Designing a small binder against the L43 patch of ZapA

L43 is a greasy leucine in charged company: D39 and E42 sit close by on the same helix of ZapA, a bacterial cell division protein, here from Facklamia hominis. Around it the target offers polar Q36 and Q40, a small stretch of A25, H26 and A29, then S32 and L33, with T23 and P46 in loops. A binder therefore has to deal with grease, negative charge and polar groups within one small area. The structures and binding effects described here are a prediction model's reasonable guesses, not measurements.

Target sequence: MQEQMRYKARIGGKEYTILAKQTPAHMDAVISLVNQQLDQLELLDPSLSVEDRAILMAVNALSDQIIKEKRIYQLEEALGLQSETLKQDS

The starting binder was a 90-residue bundle of three helices. The model could not place it reliably on the target, so its contacts were unknown.

Starting binder: MSPEEYRRLLELLRALRRELEELAREAPDGDPERYLRRLNAIFAAGTAAYRRLIAYDLDDEEVAEAWRRFYDIYRRLVRRYEAERAAWSQ

The two are predicted to dock like this:
Amino acid sequence: MQEQMRYKARIGGKEYTILAKQTPAHMDAVISLVNQQLDQLELLDPSLSVEDRAILMAVNALSDQIIKEKRIYQLEEALGLQSETLKQDS
Amino acid sequence: MSPEEYRRLLELLRALRRELEELAREAPDGDPERYLRRLNAIFAAGTAAYRRLIAYDLDDEEVAEAWRRFYDIYRRLVRRYEAERAAWSQ
């Protein structure tokens, strides 16, 4: 069973407890960016519920993750970093 | 990241915070569309600078403080804009 750190986060005026593998500094940055996106969505379209804003944020975050994964793959190929670090193929 | 690029981005984030302070002295109801465009532009630039800084070092206290000050002002301006917009609909 893998233990994770319990991180308390204030998101959209509510408090959550999140099981986090990352450092508190990492989680601070993530939660700060989540709150700024919620604020922005409320400003742009005040008719959206908190639930709808969260769903839109999740879609955008996964889209961005896919884009960044593709970019990392491309960069690693360009630099020759796609090596097998655990063993050599012989 | 070079020391020069680090200093430039941190100074940019601080300068964008001061631009938000200048915007805070303006009334949104005079030209709300221009106000919102400027608020969004400053926010986008500050977020981009912050993301580059934390990709380099998540534990940098000077960066975290600069971001906190920038974001705190941004949140106040967003809440003020929303409150005034609600009054305009009367």
């Amino acid at each position: 069973m893998q233990e994770q750190m319990r991180y308390k986060a204030r998101i959209g005026g509510k408090e959550y407890t999140i099981l986090a593998k990352q450092t508190p500094a990492h989680m601070d940055a993530v939660i700060s960016l989540v709150n700024q996106q919620l604020d922005q969505l409320e400003l742009l379209d005040p008719s959206l519920s908190v639930e709808d804003r969260a769903i839109l944020m999740a879609v955008n975050a996964l889209s961005d993750q896919i884009i960044k994964e593709k970019r990392i793959y491309q960069l690693e190929e360009a630099l020759g970093l796609q090596s097998e670090t655990l063993k050599q193929d012989s | 990241m070079s020391p020069e690029e680090y200093r430039r981005l941190l100074e940019l984030l601080r300068a964008l915070r001061r631009e938000l302070e200048e915007l805070a002295r303006e009334a949104p109801d005079g030209d709300p569309e221009r106000y919102l465009r400027r608020l969004n532009a400053i926010f986008a630039a500050g977020t981009a600078a912050y993301r580059r800084l934390i990709a380099y070092d998540l534990d940098d206290e000077e960066v975290a403080e600069a971001w906190r000050r920038f974001y705190d002002i941004y949140r106040r301006l967003v809440r003020r804009y929303e409150a005034e917009r609600a009054a305009w609909s009367q």

The first mutant was R51M/L58F. R51 sat on helix 2 and L58 in the loop between helices 2 and 3; neither had a dependable contact to lose. The pair was computed to be unfavorable, and the parent stayed as it was. The mutant was not placed reliably either, so the contacts give no reason.

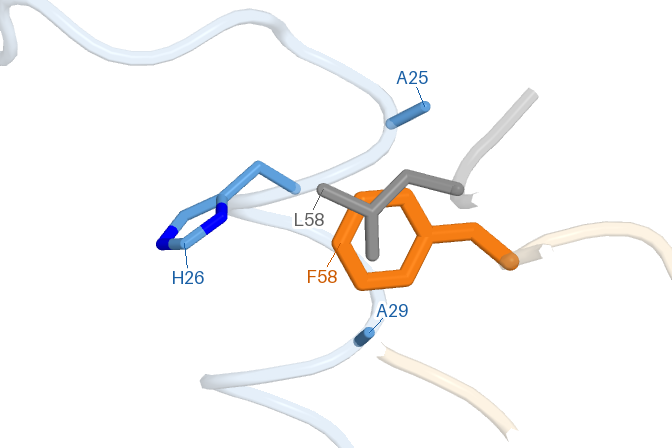
L58F in close-up, with the old side chain gray, the new one orange and target residues A25, H26 and A29 blue. Each close-up shows one of several predicted models, with close polar atoms joined by dashes; the description keeps to bonds found in a majority of the models.

Next came N40I/D59E/E82R, on helix 2, in the loop and on helix 3. Again the old residues had no known contacts. Predicted binding was improved, and this mutant became the parent. The complex could now be placed: I40 lay against L44, E59 came just within reach of T23 and A25, and R82 formed salt bridges with D39 and E42. Swapping an acid for a base beside two target acids probably helped, though the three edits were not separated.

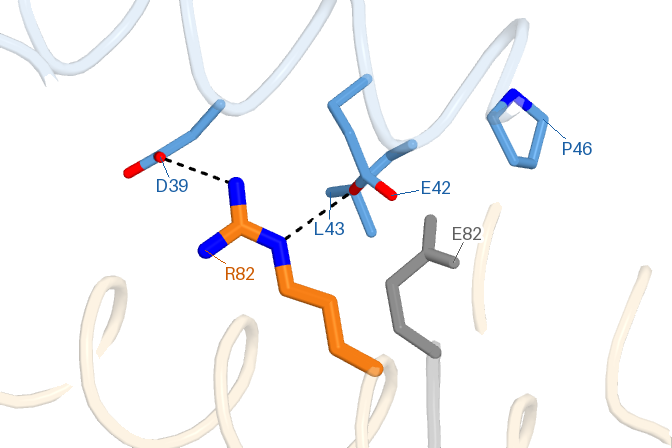
E82R in close-up, with target residues D39, E42, L43 and P46.

The mutant Y50L/V78Y changed two residues now in contact: Y50, on helix 2, rested on A29, and V78, on helix 3, touched D39 and L43. Together the edits were predicted to impair binding severely, and the parent was kept. Neither new residue had a dependable contact. One edit removed an aromatic ring and the other added one, perhaps too bulky for its place, but which did the harm is unknown.

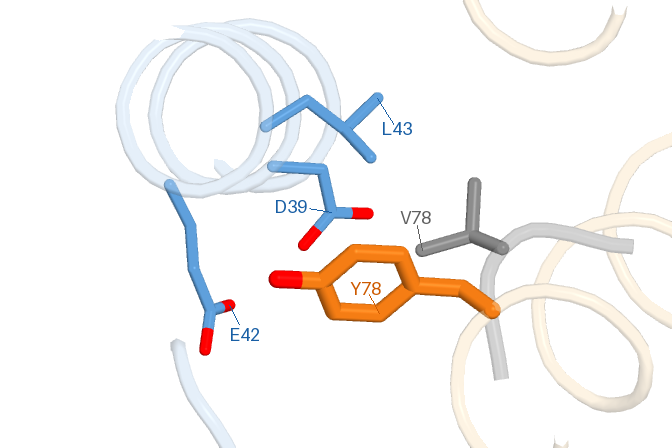
V78Y in close-up, with target residues D39, E42 and L43.

R51W was made alone. In the parent, R51 made only slight contact with L33 and Q37. Predicted binding was reduced, so R51 stayed. The model no longer placed the complex with confidence; a rigid, bulky ring may fit poorly where a flexible arginine had lain.

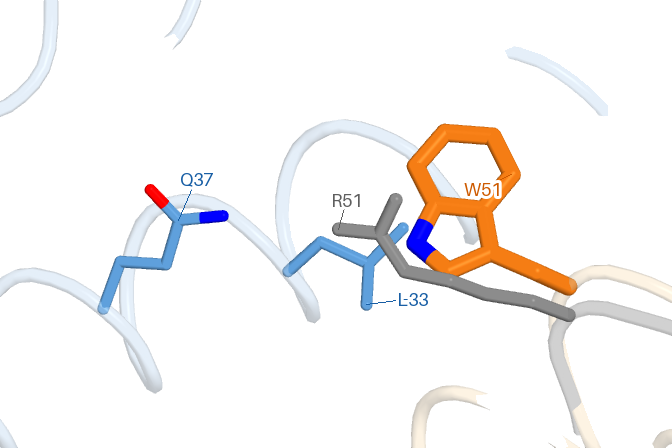
R51W in close-up, with target residues L33 and Q37.

Y71F took a single hydroxyl off a helix 3 tyrosine that lay against S32 and Q36. Predicted binding was essentially unchanged, and the parent was retained. F71 still covered Q36 but no longer S32, while R51 gained L33 and Y81 let go of L43. The ring, kept in both versions, probably supplied most of what mattered here.

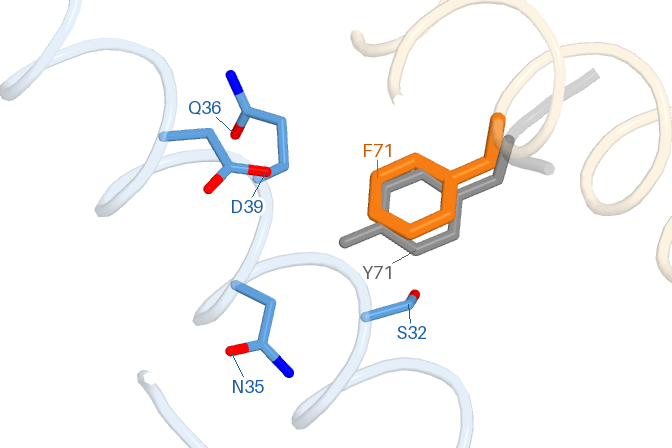
Y71F in close-up, with target residues S32, N35, Q36 and D39.

L58A, another single edit, shortened the loop leucine that covered A25 and H26. It was computed to be unfavorable and was not carried forward. A58 only grazed A25 and lost H26. E59 moved onto A25, but V78 lost D39, Y81 lost L43 and R85 lost its salt bridge with E42. Alanine was probably too small to cover this part of the target.

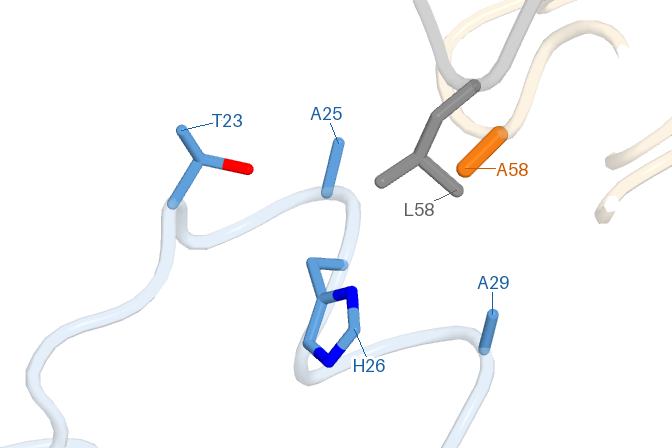
L58A in close-up, with target residues T23, A25, H26 and A29.

The mutant Y50W/V78A/R85I touched three contact positions. Y50 rested on A29, V78 on D39 and L43, and helix 3's R85 paired with E42, hydrogen-bonded to the backbone of L43 and lay against P46. Predicted binding was reduced, and the parent stayed. No confident contacts remained. Losing the positive charge opposite E42 is a plausible cause, but the edits cannot be told apart.

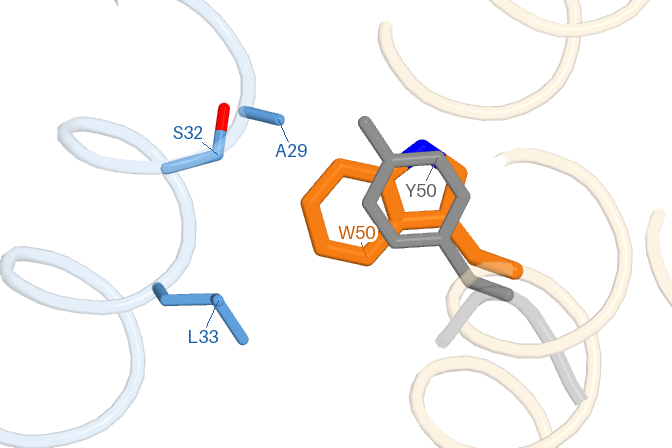
Y50W in close-up, with target residues A29, S32 and L33.

L36E/Y81F/R82F came next. L36, on helix 2, and Y81, on helix 3, both packed against L43, while R82 held D39 and E42 by salt bridges. The combination was predicted to impair binding, so the parent was kept. E36 kept only a slight touch on L43, and F81 had no lasting contact. F82 reached E42, L43 and P46, but without a charge to pair with the acids, which may have cost more than the added grease returned.

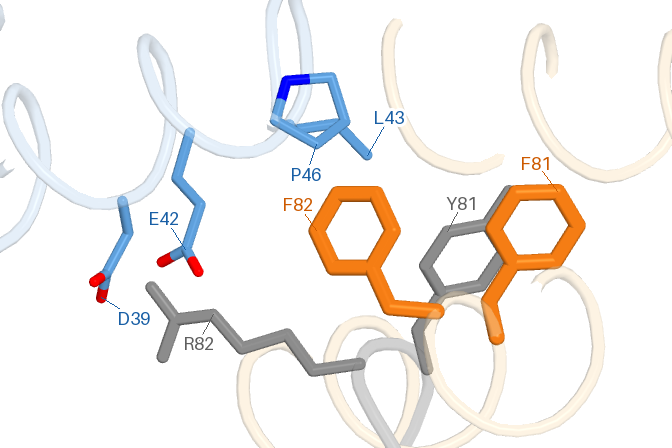
R82F and Y81F in close-up, with target residues D39, E42, L43 and P46.

In L36N/L58A/R85Y, the old residues were L36 on L43, L58 on A25 and H26, and R85 at E42, the L43 backbone and P46. Predicted binding fell sharply, and the parent remained. None of the replacements was placed with confidence. All three gave up either greasy surface or positive charge, a likely but unseparated set of losses.

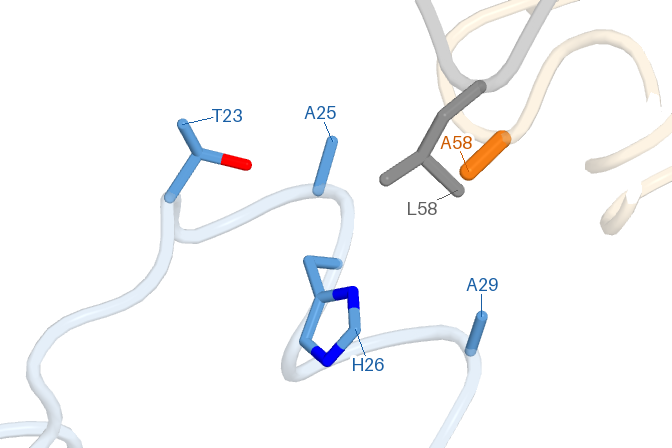
L58A in close-up, with target residues T23, A25, H26 and A29.

F43L changed one helix 2 residue, a phenylalanine lying against Q36. It was computed to be strongly favorable, and L43 of the binder entered the parent. The new leucine still lay against Q36; elsewhere R51 reached L33 and Y74 reached D39. These contacts do not fully account for so large a gain, though the smaller side chain may have let the helices settle better.

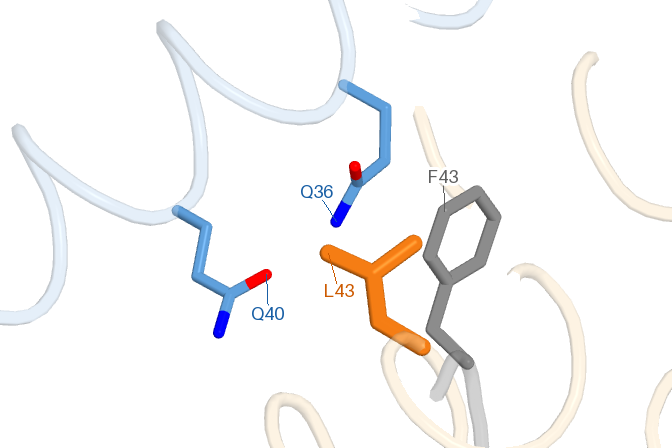
F43L in close-up, with target residues Q36 and Q40.

The mutant L58K/E59D altered neighbors in the loop. L58 now covered H26, and E59 grazed T23 and A25. Predicted binding was reduced, and neither edit was kept. K58 still lay on H26, but D59 touched only A25. The shorter acid lost T23, and a charged lysine may suit this spot less than a greasy residue; the two effects were not separated.

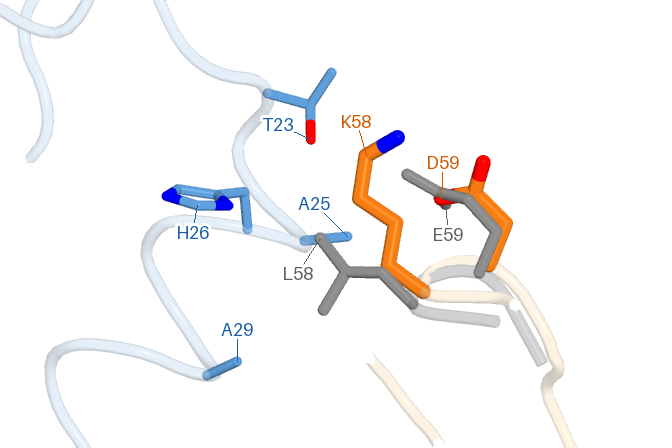
L58K and E59D in close-up, with target residues T23, A25, H26 and A29.

Y50N/W67Q replaced two aromatics: Y50, now resting on L33, and W67, on helix 3, which packed against S32 and hydrogen-bonded to it. The pair was predicted to impair binding badly, and the parent stood. N50 gained a hydrogen bond to Q36, and I54 moved onto A29, but Q67 had no lasting contact. The new polar bond apparently did not make up for the lost aromatic surface.

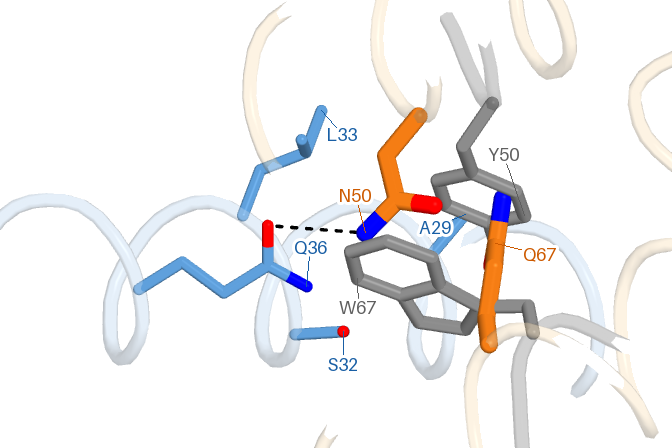
Y50N and W67Q in close-up, with target residues A29, S32, L33 and Q36.

A24G/Y74F paired a helix 1 residue that had no steady contact with a helix 3 tyrosine that packed on Q36 and D39 and hydrogen-bonded to D39. Predicted binding was about the same, and the parent was left alone. F74 turned to L43, Y71 picked up a hydrogen bond to D39, and R85 lost its salt bridge with E42. Gains and losses may have cancelled out, as phenylalanine kept the ring but not the hydroxyl.

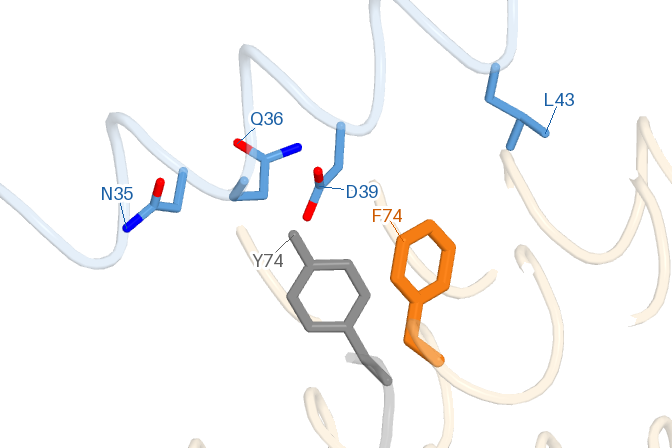
Y74F in close-up, with target residues N35, Q36, D39 and L43.

L58V/V78A trimmed two greasy residues, L58 on H26 and V78 on D39 and L43. Predicted binding was improved, and both edits passed into the parent. V58 still covered H26 and A78 still touched L43. Meanwhile E59 formed a hydrogen bond to T23, Y71 one to the backbone of Q36, and Y74 reached L43. Slightly smaller side chains may have allowed a closer fit, but credit cannot be divided between them.

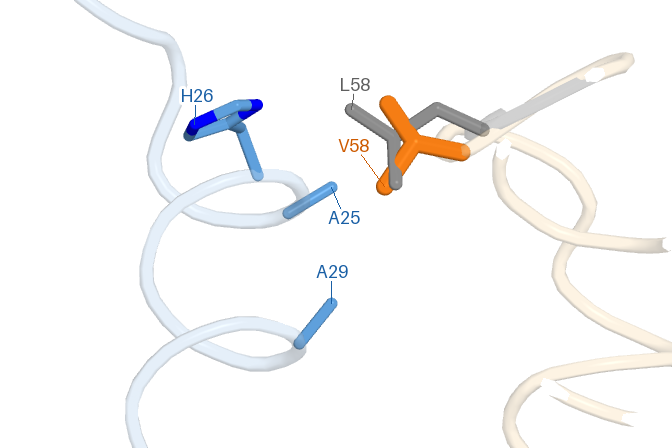
L58V in close-up, with target residues A25, H26 and A29.

L43F put phenylalanine back at binder position 43, where the leucine lay against Q36 and Q40. It was computed to be unfavorable, and the leucine stayed. F43 kept Q36 but lost Q40, and R82 lost its salt bridge with D39. The larger ring probably fits less well here, in line with the earlier swap.

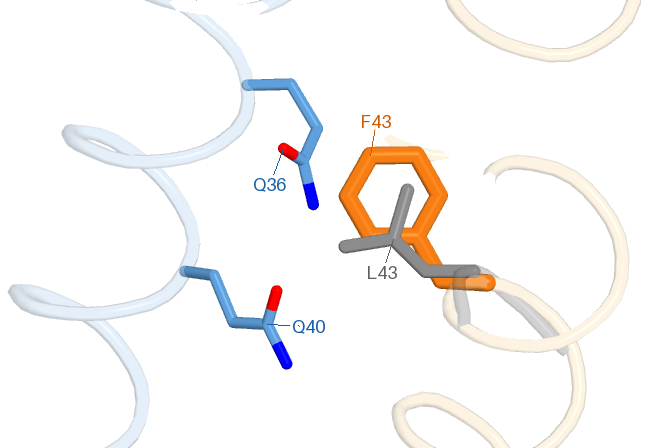
L43F in close-up, with target residues Q36 and Q40.

V58N/R85Y changed the loop valine on H26 and the arginine that paired with E42 and lay on P46. Predicted binding dropped heavily, and the parent was unchanged. N58 only brushed A25 and H26, Y85 had no lasting contact, and the bonds from E59 to T23 and from Y71 to the Q36 backbone disappeared. A polar side chain in place of grease and a lost charge both look costly, in unknown shares.

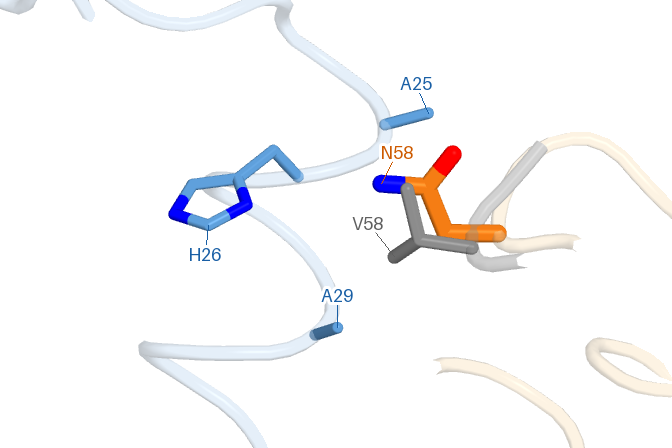
V58N in close-up, with target residues A25, H26 and A29.

L36K/Y50R/R85E altered L36 on L43, Y50 on L33, and R85 at E42 and P46. It was predicted to impair binding greatly, and the parent was retained. K36 still packed on L43 and hydrogen-bonded to its backbone, and R50 hydrogen-bonded to S32, yet E85 only grazed P46. An acid facing E42 would be expected to repel it, though the other edits may share the blame.

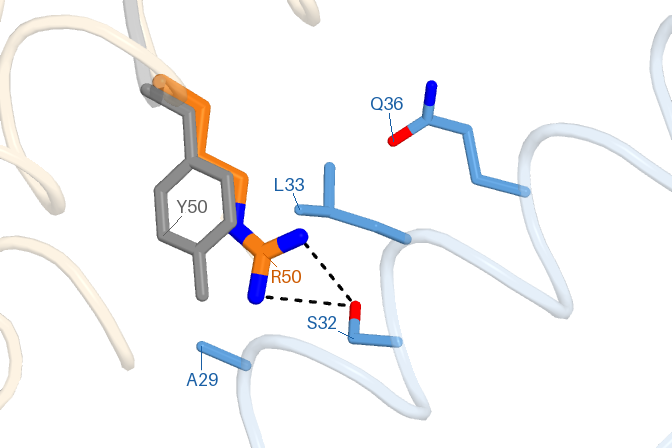
Y50R in close-up, with target residues A29, S32, L33 and Q36.

The best design overall was therefore the parent carrying N40I, D59E, E82R, F43L, L58V and V78A. Its predicted binding was far better than the starting binder's, and the model placed it with confidence.

Final binder: MSPEEYRRLLELLRALRRELEELAREAPDGDPERYLRRLIAILAAGTAAYRRLIAYDVEDEEVAEAWRRFYDIYRRLARRYRAERAAWSQ

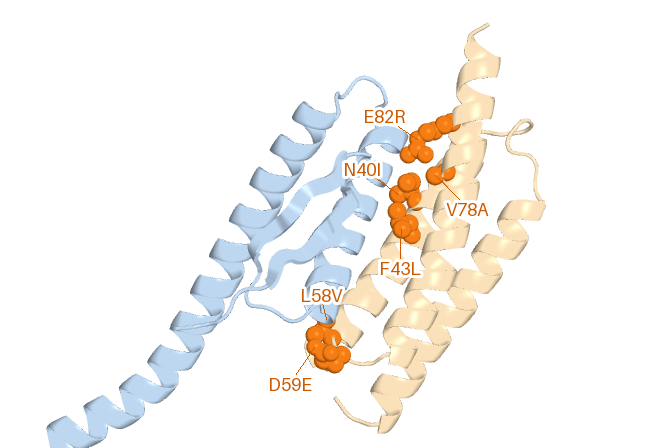
The whole final complex, with the target pale blue, the binder pale orange and the side chains that differ from the start shown as orange spheres.

The predictions favor a binder that covers L43 with grease and answers the acids beside it with positive charge. L36, I40, Y74, A78 and Y81 all touch L43 in the final model. Polar or charged replacements at 36 always came with losses, though never alone. R82 and R85 pair with E42, and R82 also with D39. Every mutant without arginine at 85 fared worse, whether it carried isoleucine, tyrosine or glutamate, but always alongside other edits.

The clearest single-edit lesson is at 43, where leucine was favored over phenylalanine in both directions. At 58 the predictions favor a mid-sized greasy residue over H26: alanine alone was worse, and lysine and asparagine fared poorly in company. Glutamate at 59 can reach T23. Tyrosine at 50, against L33, outdid leucine, tryptophan, asparagine and arginine, again only in combinations. R51 is best left in place, since tryptophan alone was unfavorable. At 71 an aromatic ring seems to be enough, and W67, bonded to S32, is worth keeping, with less certainty. What to avoid, on these predictions, is bulk at 43, polar groups at 36 and 58, and the loss of positive charge opposite D39 and E42.